Researcher: The surface this nanobody covers is mostly a stretch of beta sheet on ribosome-binding factor A from Eubacteriaceae, with a helix and a loop beside it.

The target is: MAKNRINKINETIKQELSSLIRKNIKDPRLTELISVMKVDTTGDLRYAKVYISIFDTDEKKAQAIDILNKAAGFLRKNVGKTLKTHYTPELIFVLDDSIEYGAHIDEVIRKLHKDSQE

The starting binder is: EVQLVESGGGLVQPGGSLRLSCAASGFSLRLYGMSWVRQAPGKGLEWVATIYGDKGVTDYVDSVKGRFTISRDNAKKSLYLQMNSLRAEDTAVYYCAREGNPPDPFSQRGQGTLVTVSS

Predicted starting complex, target first:
């Protein structure tokens, strides 16, 4: 299977999930500081590992992952409307604890202060 | 505090078996992708296997498929690597790692355990 096709599938899933999570999941337990960082789809298209960055306590991170995994069927169905494949991967949500997450949070905070001061 | 402690390495003959263990603490194992990575003498770090998701979806580097099995016990906070049909080229320090994005091979891993496959 061509590497370029998997990369395009990953990018499509990432974009669709970012939109769907922010617009369609109305669970009050989910913080607004949830980001889809990366999607890594298996070569056979059976699974897509979705890396989620969450700025919150460990308890809230676990709760958010459980909510996202419970919504996985809904999210998969909607992502499938955009994918041009025979099979839409099952979505599996995992935490990402990278340095990029910390920099993202710093930027969000900095942006809020800039808007307030300017 | 996140801690990962590997054990179970040793000297084994070609064709032999070893089971590596990783004791994890300070985080919920089930919420992350967990990997084994290895570093052969004088070589860079090589990804070996990953397990993730509630169902325990696994993936392996081609050179170990059919010989190695990654597993975990979320209740015991333990990750395992069963290594069968060992070859000389499997000689390396093996590390248990918690994945991030992008994966940082030095970010969240233990001290390593040495596996030597030699006659």
């Amino acid at each position: 299977m061509a590497k370029n096709r998997i990369n395009k599938i990953n990018e499509t899933i990432k974009q669709e999930l970012s939109s769907l999570i922010r617009k369609n999941i109305k669970d009050p337990r989910l913080t607004e500081l949830i980001s889809v960082m990366k999607v890594d789809t298996t070569g056979d298209l059976r699974y897509a590992k979705v890396y989620i960055s969450i700025f919150d306590t460990d308890e809230k991170k676990a709760q958010a992952i459980d909510i996202l995994n419970k919504a996985a069927g809904f999210l998969r169905k909607n992502v499938g409307k955009t994918l041009k494949t025979h099979y839409t991967p099952e979505l599996i949500f995992v935490l990402d604890d990278s340095i990029e997450y910390g920099a993202h949070i710093d930027e969000v905070i900095r942006k809020l202060h800039k808007d307030s001061q300017e | 505090e996140v801690q990962l402690v590997e054990s179970g390495g040793g000297l084994v003959q070609p064709g032999g078996s070893l089971r590596l263990s990783c004791a994890a603490s300070g985080f919920s194992l089930r919420l992350y992708g967990m990997s084994w990575v290895r570093q052969a003498p004088g070589k860079g770090l090589e990804w070996v296997a990953t397990i993730y998701g509630d169902k325990g979806v696994t993936d392996y580097v081609d050179s170990v498929k059919g010989r190695f099995t990654i597993s975990r016990d979320n209740a015991k906070k333990s990750l395992y690597l069963q290594m069968n049909s060992l070859r000389a080229e499997d000689t390396a320090v093996y590390y248990c790692a918690r994945e991030g994005n992008p994966p940082d091979p030095f970010s969240q891993r233990g001290q390593g355990t040495l596996v030597t496959v030699s006659s």

How do they meet?

Modeller: All the structures and outcomes here are computed predictions, not measurements. Numbering runs sequentially along each chain, without an antibody scheme. The binder's CDR1 lies against the helix and the target's Leu95, with binder Arg30 forming a salt bridge to target Asp66. CDR2 covers the sheet around the target's Ile92, and CDR3 reaches both the sheet and the loop from Asp96 to Ser98. Each trial is compared with the baseline, the best design so far.

Researcher: Would the binder be predicted to bind better or worse after L31I?

Modeller: Far worse. Leu31 in CDR1 nestles against the target's Ala62, Ile65 and Leu95, and its backbone hydrogen bonds to that of Leu95. With isoleucine, no reliable pose emerges. Both side chains are hydrophobic, so the problem may be branching closer to the backbone.

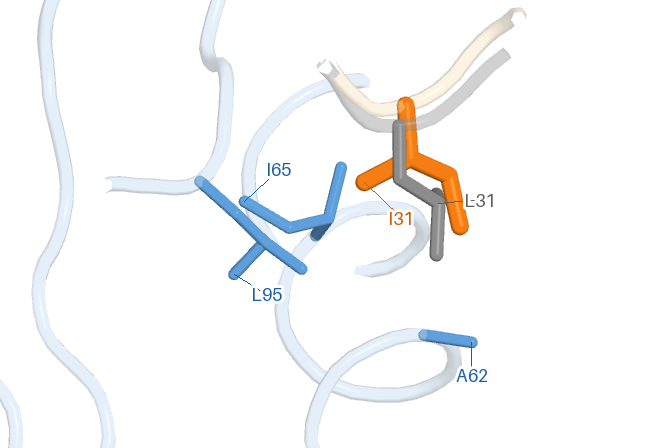
L31I overlaid on the earlier pose near target Ala62, Ile65 and Leu95, with the old side chain gray, the new one orange and target residues blue. Each close-up shows one of several predicted models, with close polar atoms joined by dashes; some don't hold up in repeat predictions, and the text doesn't count them.

Researcher: Is predicted binding worse or better with K55N?

Modeller: Much worse. Lys55 in CDR2 forms a salt bridge with Glu90 on a target strand, and the variant cannot be placed with confidence. Asparagine is shorter and neutral, so it presumably cannot replace that pairing.

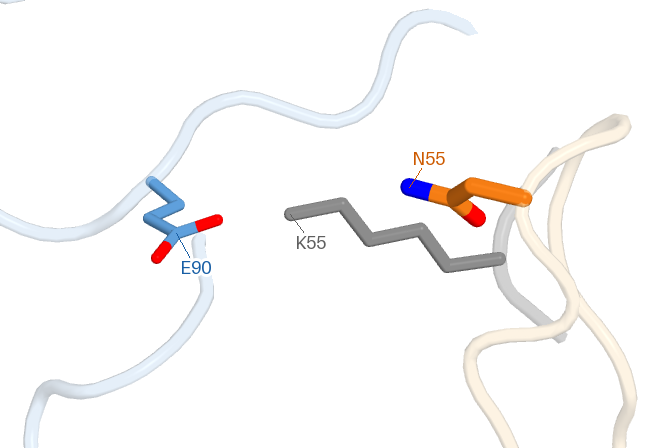
K55N beside target Glu90.

Researcher: Would I be glad or sorry to have ordered V57F, binding-wise?

Modeller: Probably sorry, as predicted binding falls sharply. Val57 in CDR2 rests against the target's Tyr47 and Ile92. Phenylalanine leaves the pose uncertain, which suggests that this hydrophobic patch has too little room for the ring.

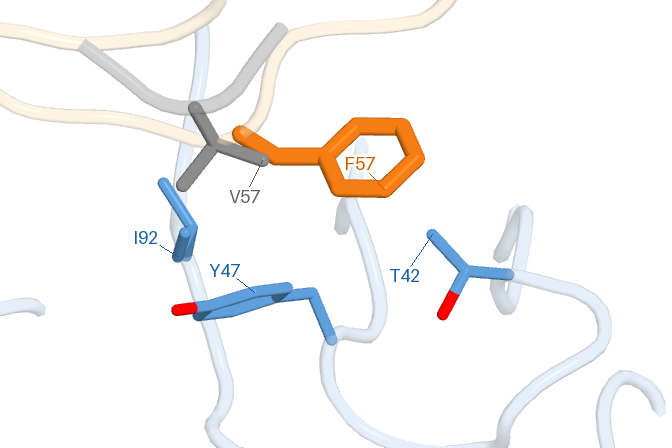
V57F overlaid on the earlier pose, with target Thr42, Tyr47 and Ile92.

Researcher: Hypothetically, would K55R make binding worse or better?

Modeller: Worse, in the prediction, though less severely than with asparagine. Arginine keeps the positive charge that pairs with the target's Glu90, yet it yields no trustworthy pose. Charge may help here, but lysine's shape seems to matter too.

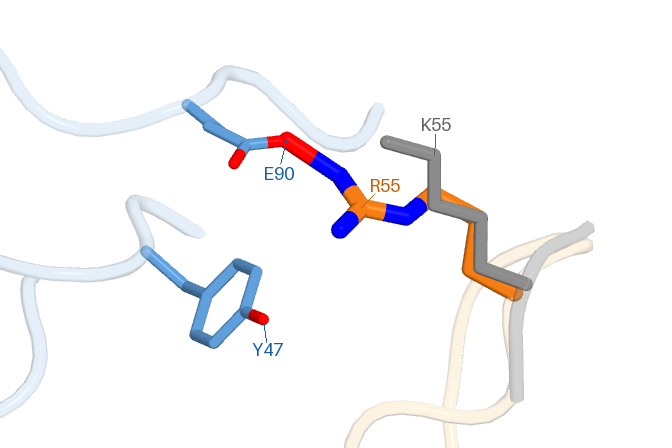
K55R with target Tyr47 and Glu90.

Researcher: How does the G100S variant compare with the baseline in predicted affinity?

Modeller: It outperforms it and becomes the new baseline. Glycine and serine alike only graze the target's Asp96 from this CDR3 position. Elsewhere, binder Tyr32 gains a hydrogen bond to target Asp97, while binder Asn101 stops packing against Asp96. The benefit may be indirect, with serine altering how the loop sits.

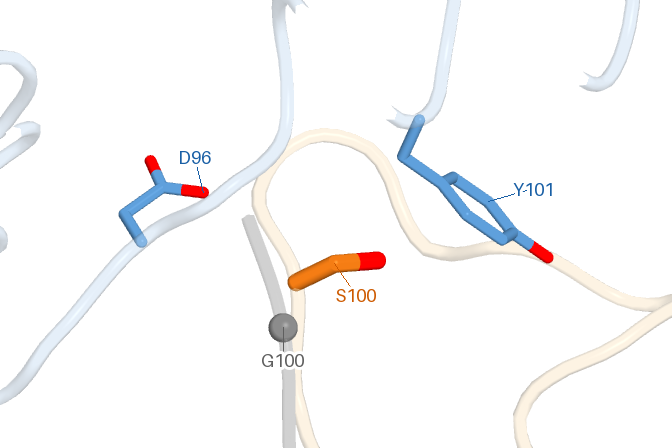
G100S with target Asp96 and Tyr101.

Researcher: Does D104L make this a better binder?

Modeller: No, it is predicted to be about the same, so the baseline stays. Neither residue keeps a consistent contact with the target from this part of CDR3. The hydrogen bond from binder Tyr32 to target Asp97 disappears, suggesting that it does not by itself explain the previous gain.

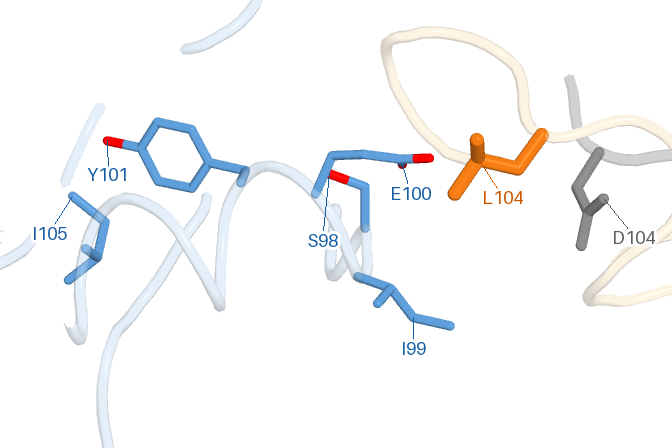
D104L with target Ser98, Ile99, Glu100, Tyr101 and Ile105.

Researcher: Would the binder bind better or worse after R98S?

Modeller: Far worse, according to the prediction. Arg98 in CDR3 makes a salt bridge to Asp97 in the target's loop. Serine has neither the reach nor the charge for that, which probably explains why no dependable pose remains.

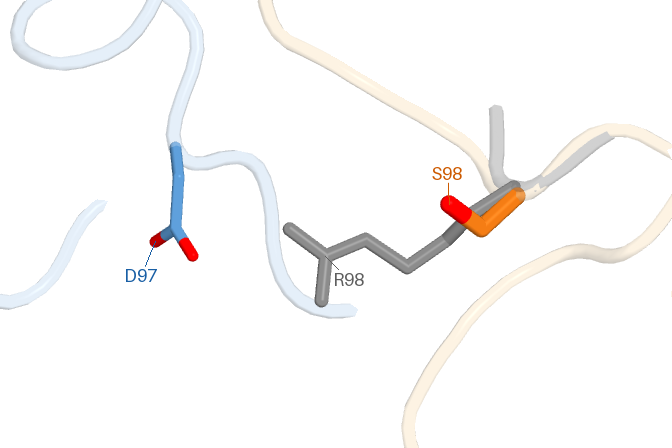
R98S overlaid on the earlier pose, with target Asp97.

Researcher: Is binding expected to be worse or better with P102G?

Modeller: Better, and the baseline becomes G100S/P102G. Pro102 in CDR3 only brushes the target's Ser98, and glycine brushes Asp96 as well. Such light contacts explain little. Removing proline's rigid ring may let the binder's loop settle more comfortably.

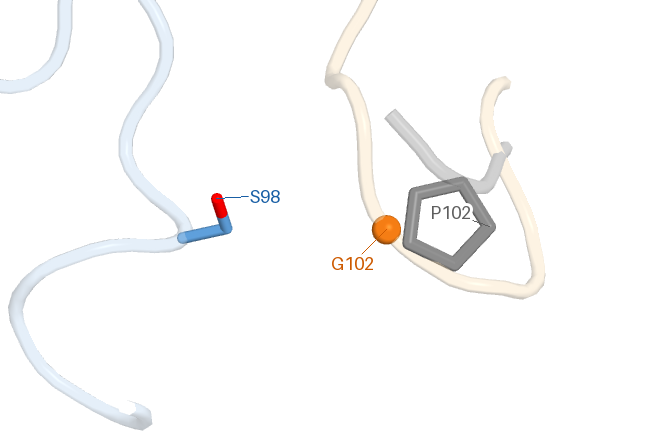
P102G beside target Ser98.

Researcher: For binding, would Y32V be an order I'd welcome or regret?

Modeller: Probably regret, since modelled binding is far worse. Tyr32 in CDR1 lies against the target's Leu95, whereas valine scarcely reaches Val94 and Leu95. Hydrogen bonds also vanish between binder Glu99 and target Tyr51, and between the backbone of binder Asn101 and target Asp96. The ring may both cover the target and support CDR3.

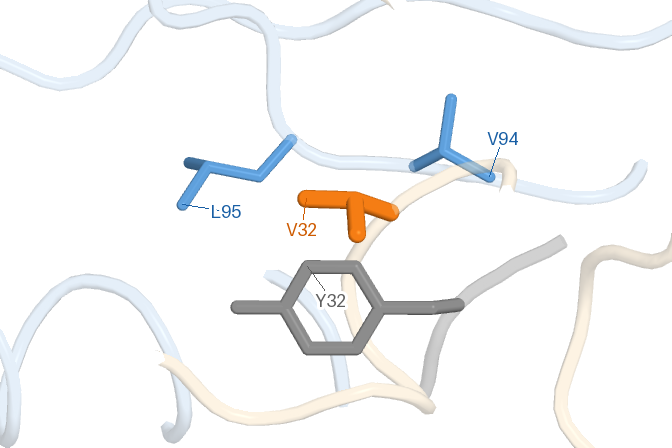
Y32V with target Val94 and Leu95.

Researcher: Hypothetically, would K55N make the present baseline worse or better at binding?

Modeller: Far worse, as predicted for the starting design. The mutation again removes the lysine that pairs with target Glu90 and leaves the placement unreliable. The CDR3 changes apparently cannot compensate.

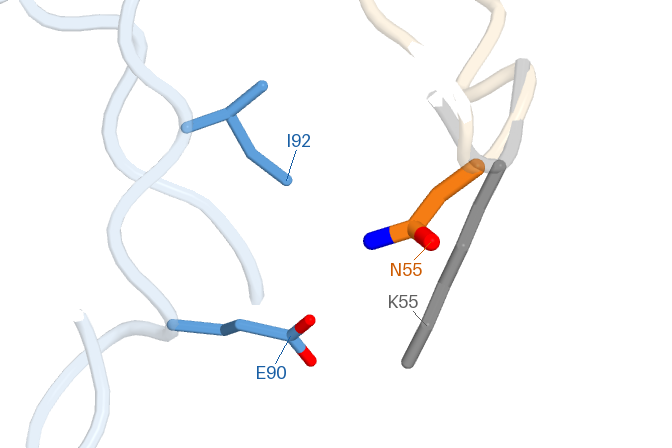
K55N overlaid on the earlier pose, with target Glu90 and Ile92.

Researcher: How does E99Q compare with the baseline in expected affinity?

Modeller: It falls far short. Glu99 in CDR3 forms a salt bridge with Lys49 and a hydrogen bond with Tyr51, both on the target's sheet. Glutamine is similar in size and can still hydrogen bond, yet gives no convincing pose. That points to the negative charge as the important feature.

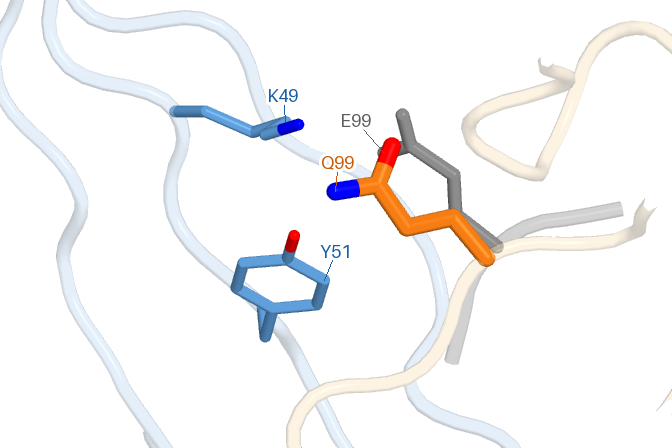
E99Q with target Lys49 and Tyr51.

Researcher: Does Y52S make it a better binder?

Modeller: No, it is predicted to be a much worse one. In this baseline, Tyr52 in CDR2 lies across the target's Lys49, Ile92 and Val94. Serine holds no lasting contact, and the binder adopts a different pose. The broad aromatic side chain probably helps seat it on the sheet.

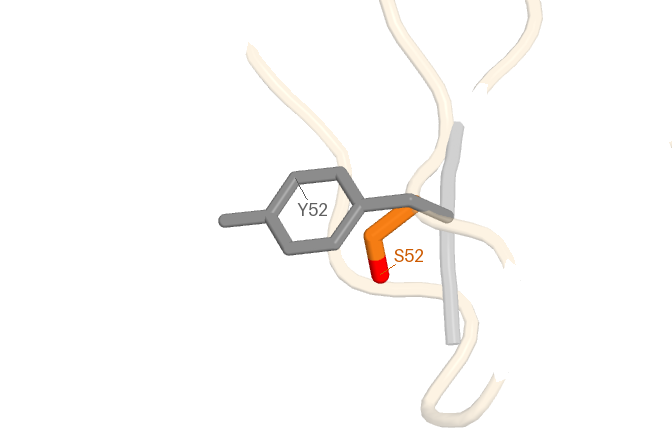
Y52S with the old binder overlaid on the new pose and no target residue near enough to draw.

Researcher: Would binding be better or worse after N101G?

Modeller: Worse, the prediction says. Asn101 in CDR3 now leans on the target's Met37 and Lys38 and makes a backbone hydrogen bond to Asp96. Glycine keeps the bond but loses the packing. Binder Ser100 gains a hydrogen bond to Asp96, apparently too little to offset the missing side chain or the added flexibility.

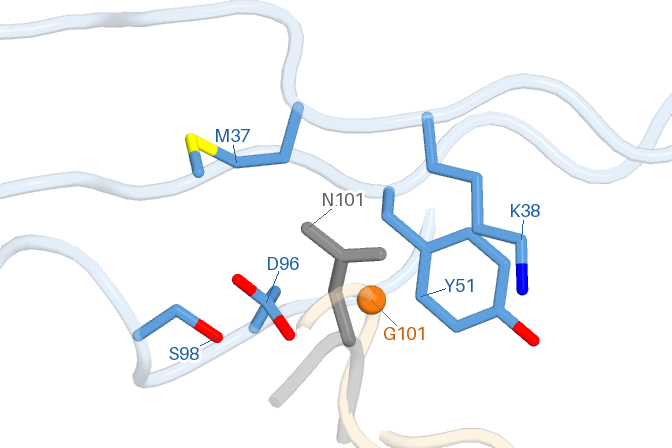
N101G with target Met37, Lys38, Tyr51, Asp96 and Ser98.

Researcher: Is modelled binding worse or better with E99V?

Modeller: Far worse. Valine cannot supply glutamate's salt bridge to target Lys49 or its hydrogen bond to Tyr51, and the pose becomes uncertain. A short hydrophobic side chain seems poorly matched to these polar partners.

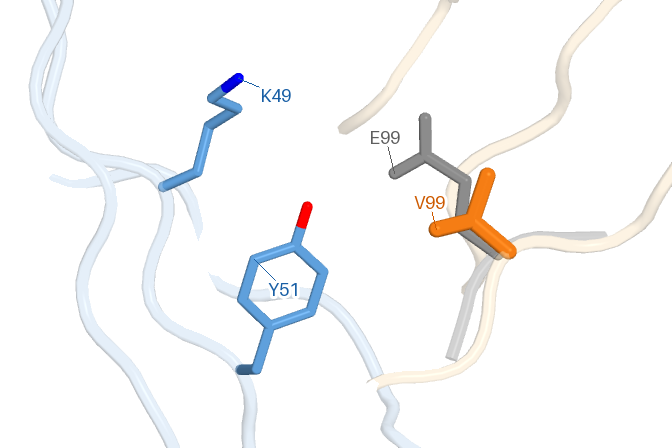
E99V with target Lys49 and Tyr51.

Researcher: Would I be pleased or sorry with E99R if I ordered it?

Modeller: Probably sorry, because predicted binding drops steeply. No reliable pose is found. Arginine would bring a positive charge toward the target's Lys49, plausibly turning attraction into repulsion. Like glutamine and valine, it removes the acid.

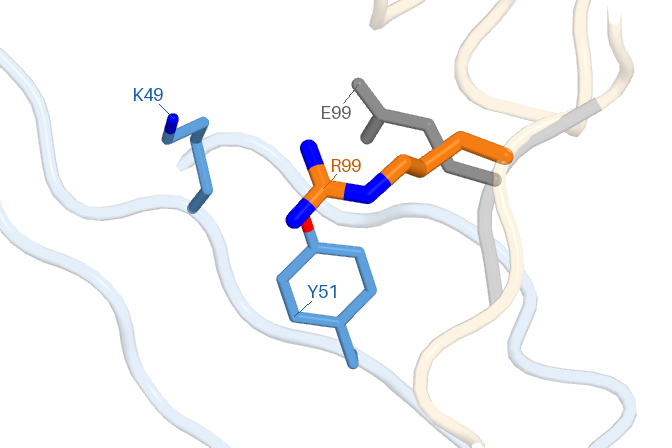
E99R with target Lys49 and Tyr51.

Researcher: Hypothetically, would N101Y make binding worse or better?

Modeller: Neither, as it is predicted to be similar, and the baseline stands. Tyrosine preserves the packing against target Met37 and Lys38 and the backbone hydrogen bond to Asp96. There seems to be room for a ring, but no reward for it.

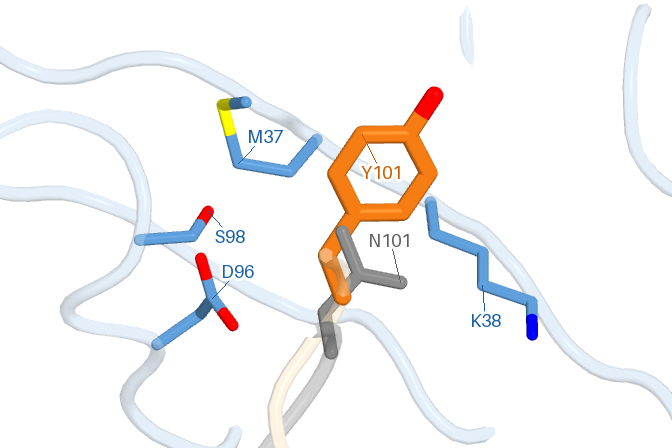
N101Y with target Met37, Lys38, Asp96 and Ser98.

Researcher: Where does G53I stand against the baseline in predicted affinity?

Modeller: Far below it. Gly53 in CDR2 just skims the target's Ile92, and with isoleucine the binder has no clear placement. A bulky side chain may crowd the target or disturb a loop shape that needs glycine.

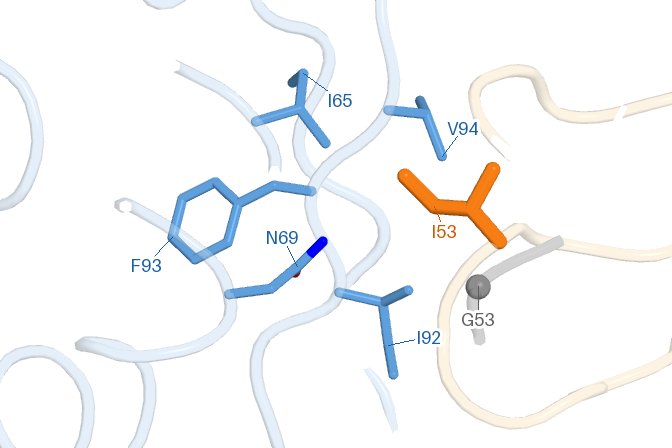
G53I overlaid on the earlier pose, with target Ile65, Asn69, Ile92, Phe93 and Val94.

Researcher: Does N101S make this a better binder?

Modeller: Yes, it is predicted to be far better, and the mutation joins the baseline. Serine keeps the backbone hydrogen bond to target Asp96 and also bonds to it through its side chain. Its packing partners are the target's Lys38 and Tyr51, where asparagine's are Met37 and Lys38. A hydroxyl close to the backbone may be what suits this spot, something glycine, asparagine and tyrosine all lack.

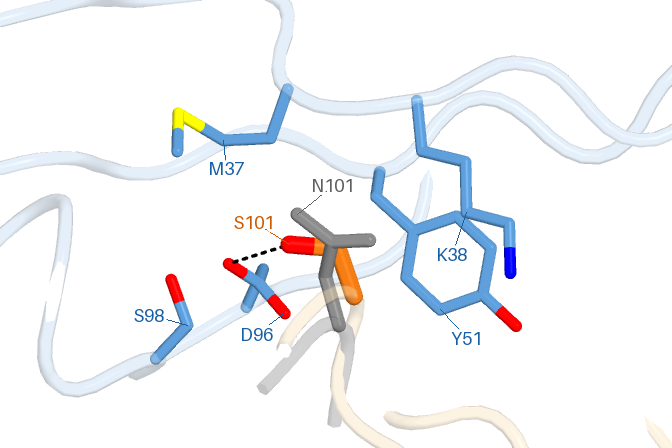
N101S with target Met37, Lys38, Tyr51, Asp96 and Ser98.

Researcher: Would the binder bind better or worse after G33A?

Modeller: Neither, it is expected to be similar, so the mutation is not kept. Gly33 in CDR1 lightly touches the target's Val94, and alanine grazes Lys49 too. Binder Tyr52 also gains packing against Val94. The methyl group appears to fit without adding much.

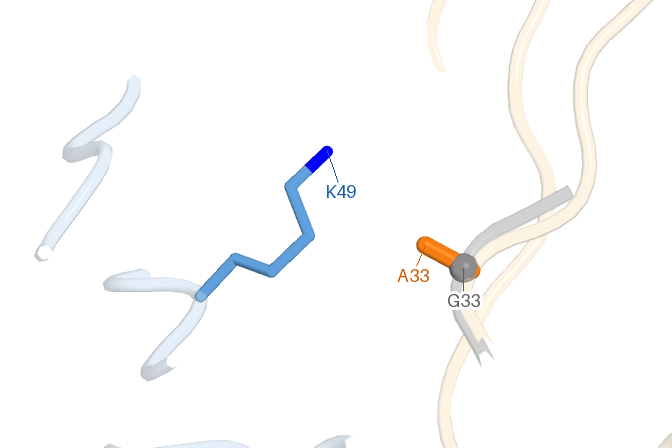
G33A beside target Lys49.

Researcher: Which design is best overall?

Modeller: The one carrying G100S/N101S/P102G, which is predicted to bind far better than the start.

Its sequence is: EVQLVESGGGLVQPGGSLRLSCAASGFSLRLYGMSWVRQAPGKGLEWVATIYGDKGVTDYVDSVKGRFTISRDNAKKSLYLQMNSLRAEDTAVYYCARESSGPDPFSQRGQGTLVTVSS

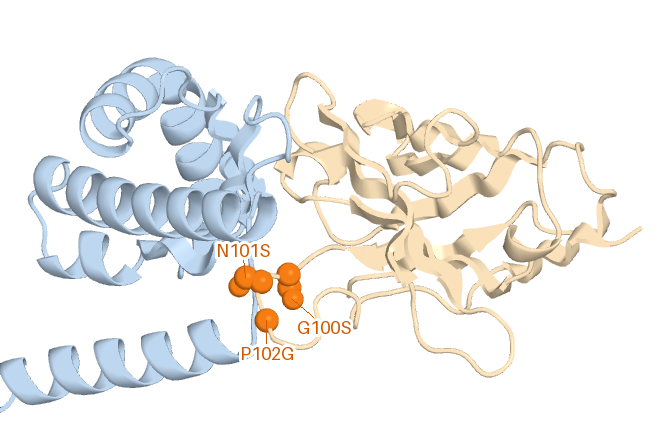
The whole final complex, with the target pale blue, the binder pale orange and the side chains changed by G100S/N101S/P102G as orange spheres.

Researcher: What does this target want from a binder?

Modeller: The predictions favor matched charges around a closely fitted hydrophobic patch. Binder Lys55 pairs with target Glu90, binder Arg98 with target Asp97, and binder Glu99 with target Lys49. Every replacement tried at those positions does worse, even arginine for lysine. Binder Arg30 also pairs with target Asp66, though no trial tests its importance.

For packing, they favor the binder's Leu31 and Tyr32 around target Leu95, and its Tyr52 and Val57 around target Ile92. They disfavor trading those tyrosines for small residues, putting isoleucine at 31, or adding a bulky side chain at 53 or 57. Alanine at 33 and leucine at 104 make little difference.

In CDR3, they favor the small residues Ser100, Ser101 and Gly102 beside the target's Asp96 loop. The largest gain comes from serine at 101, where glycine does worse than asparagine, so the preference seems to be for a short polar side chain that can both pack against the sheet and hydrogen bond to Asp96.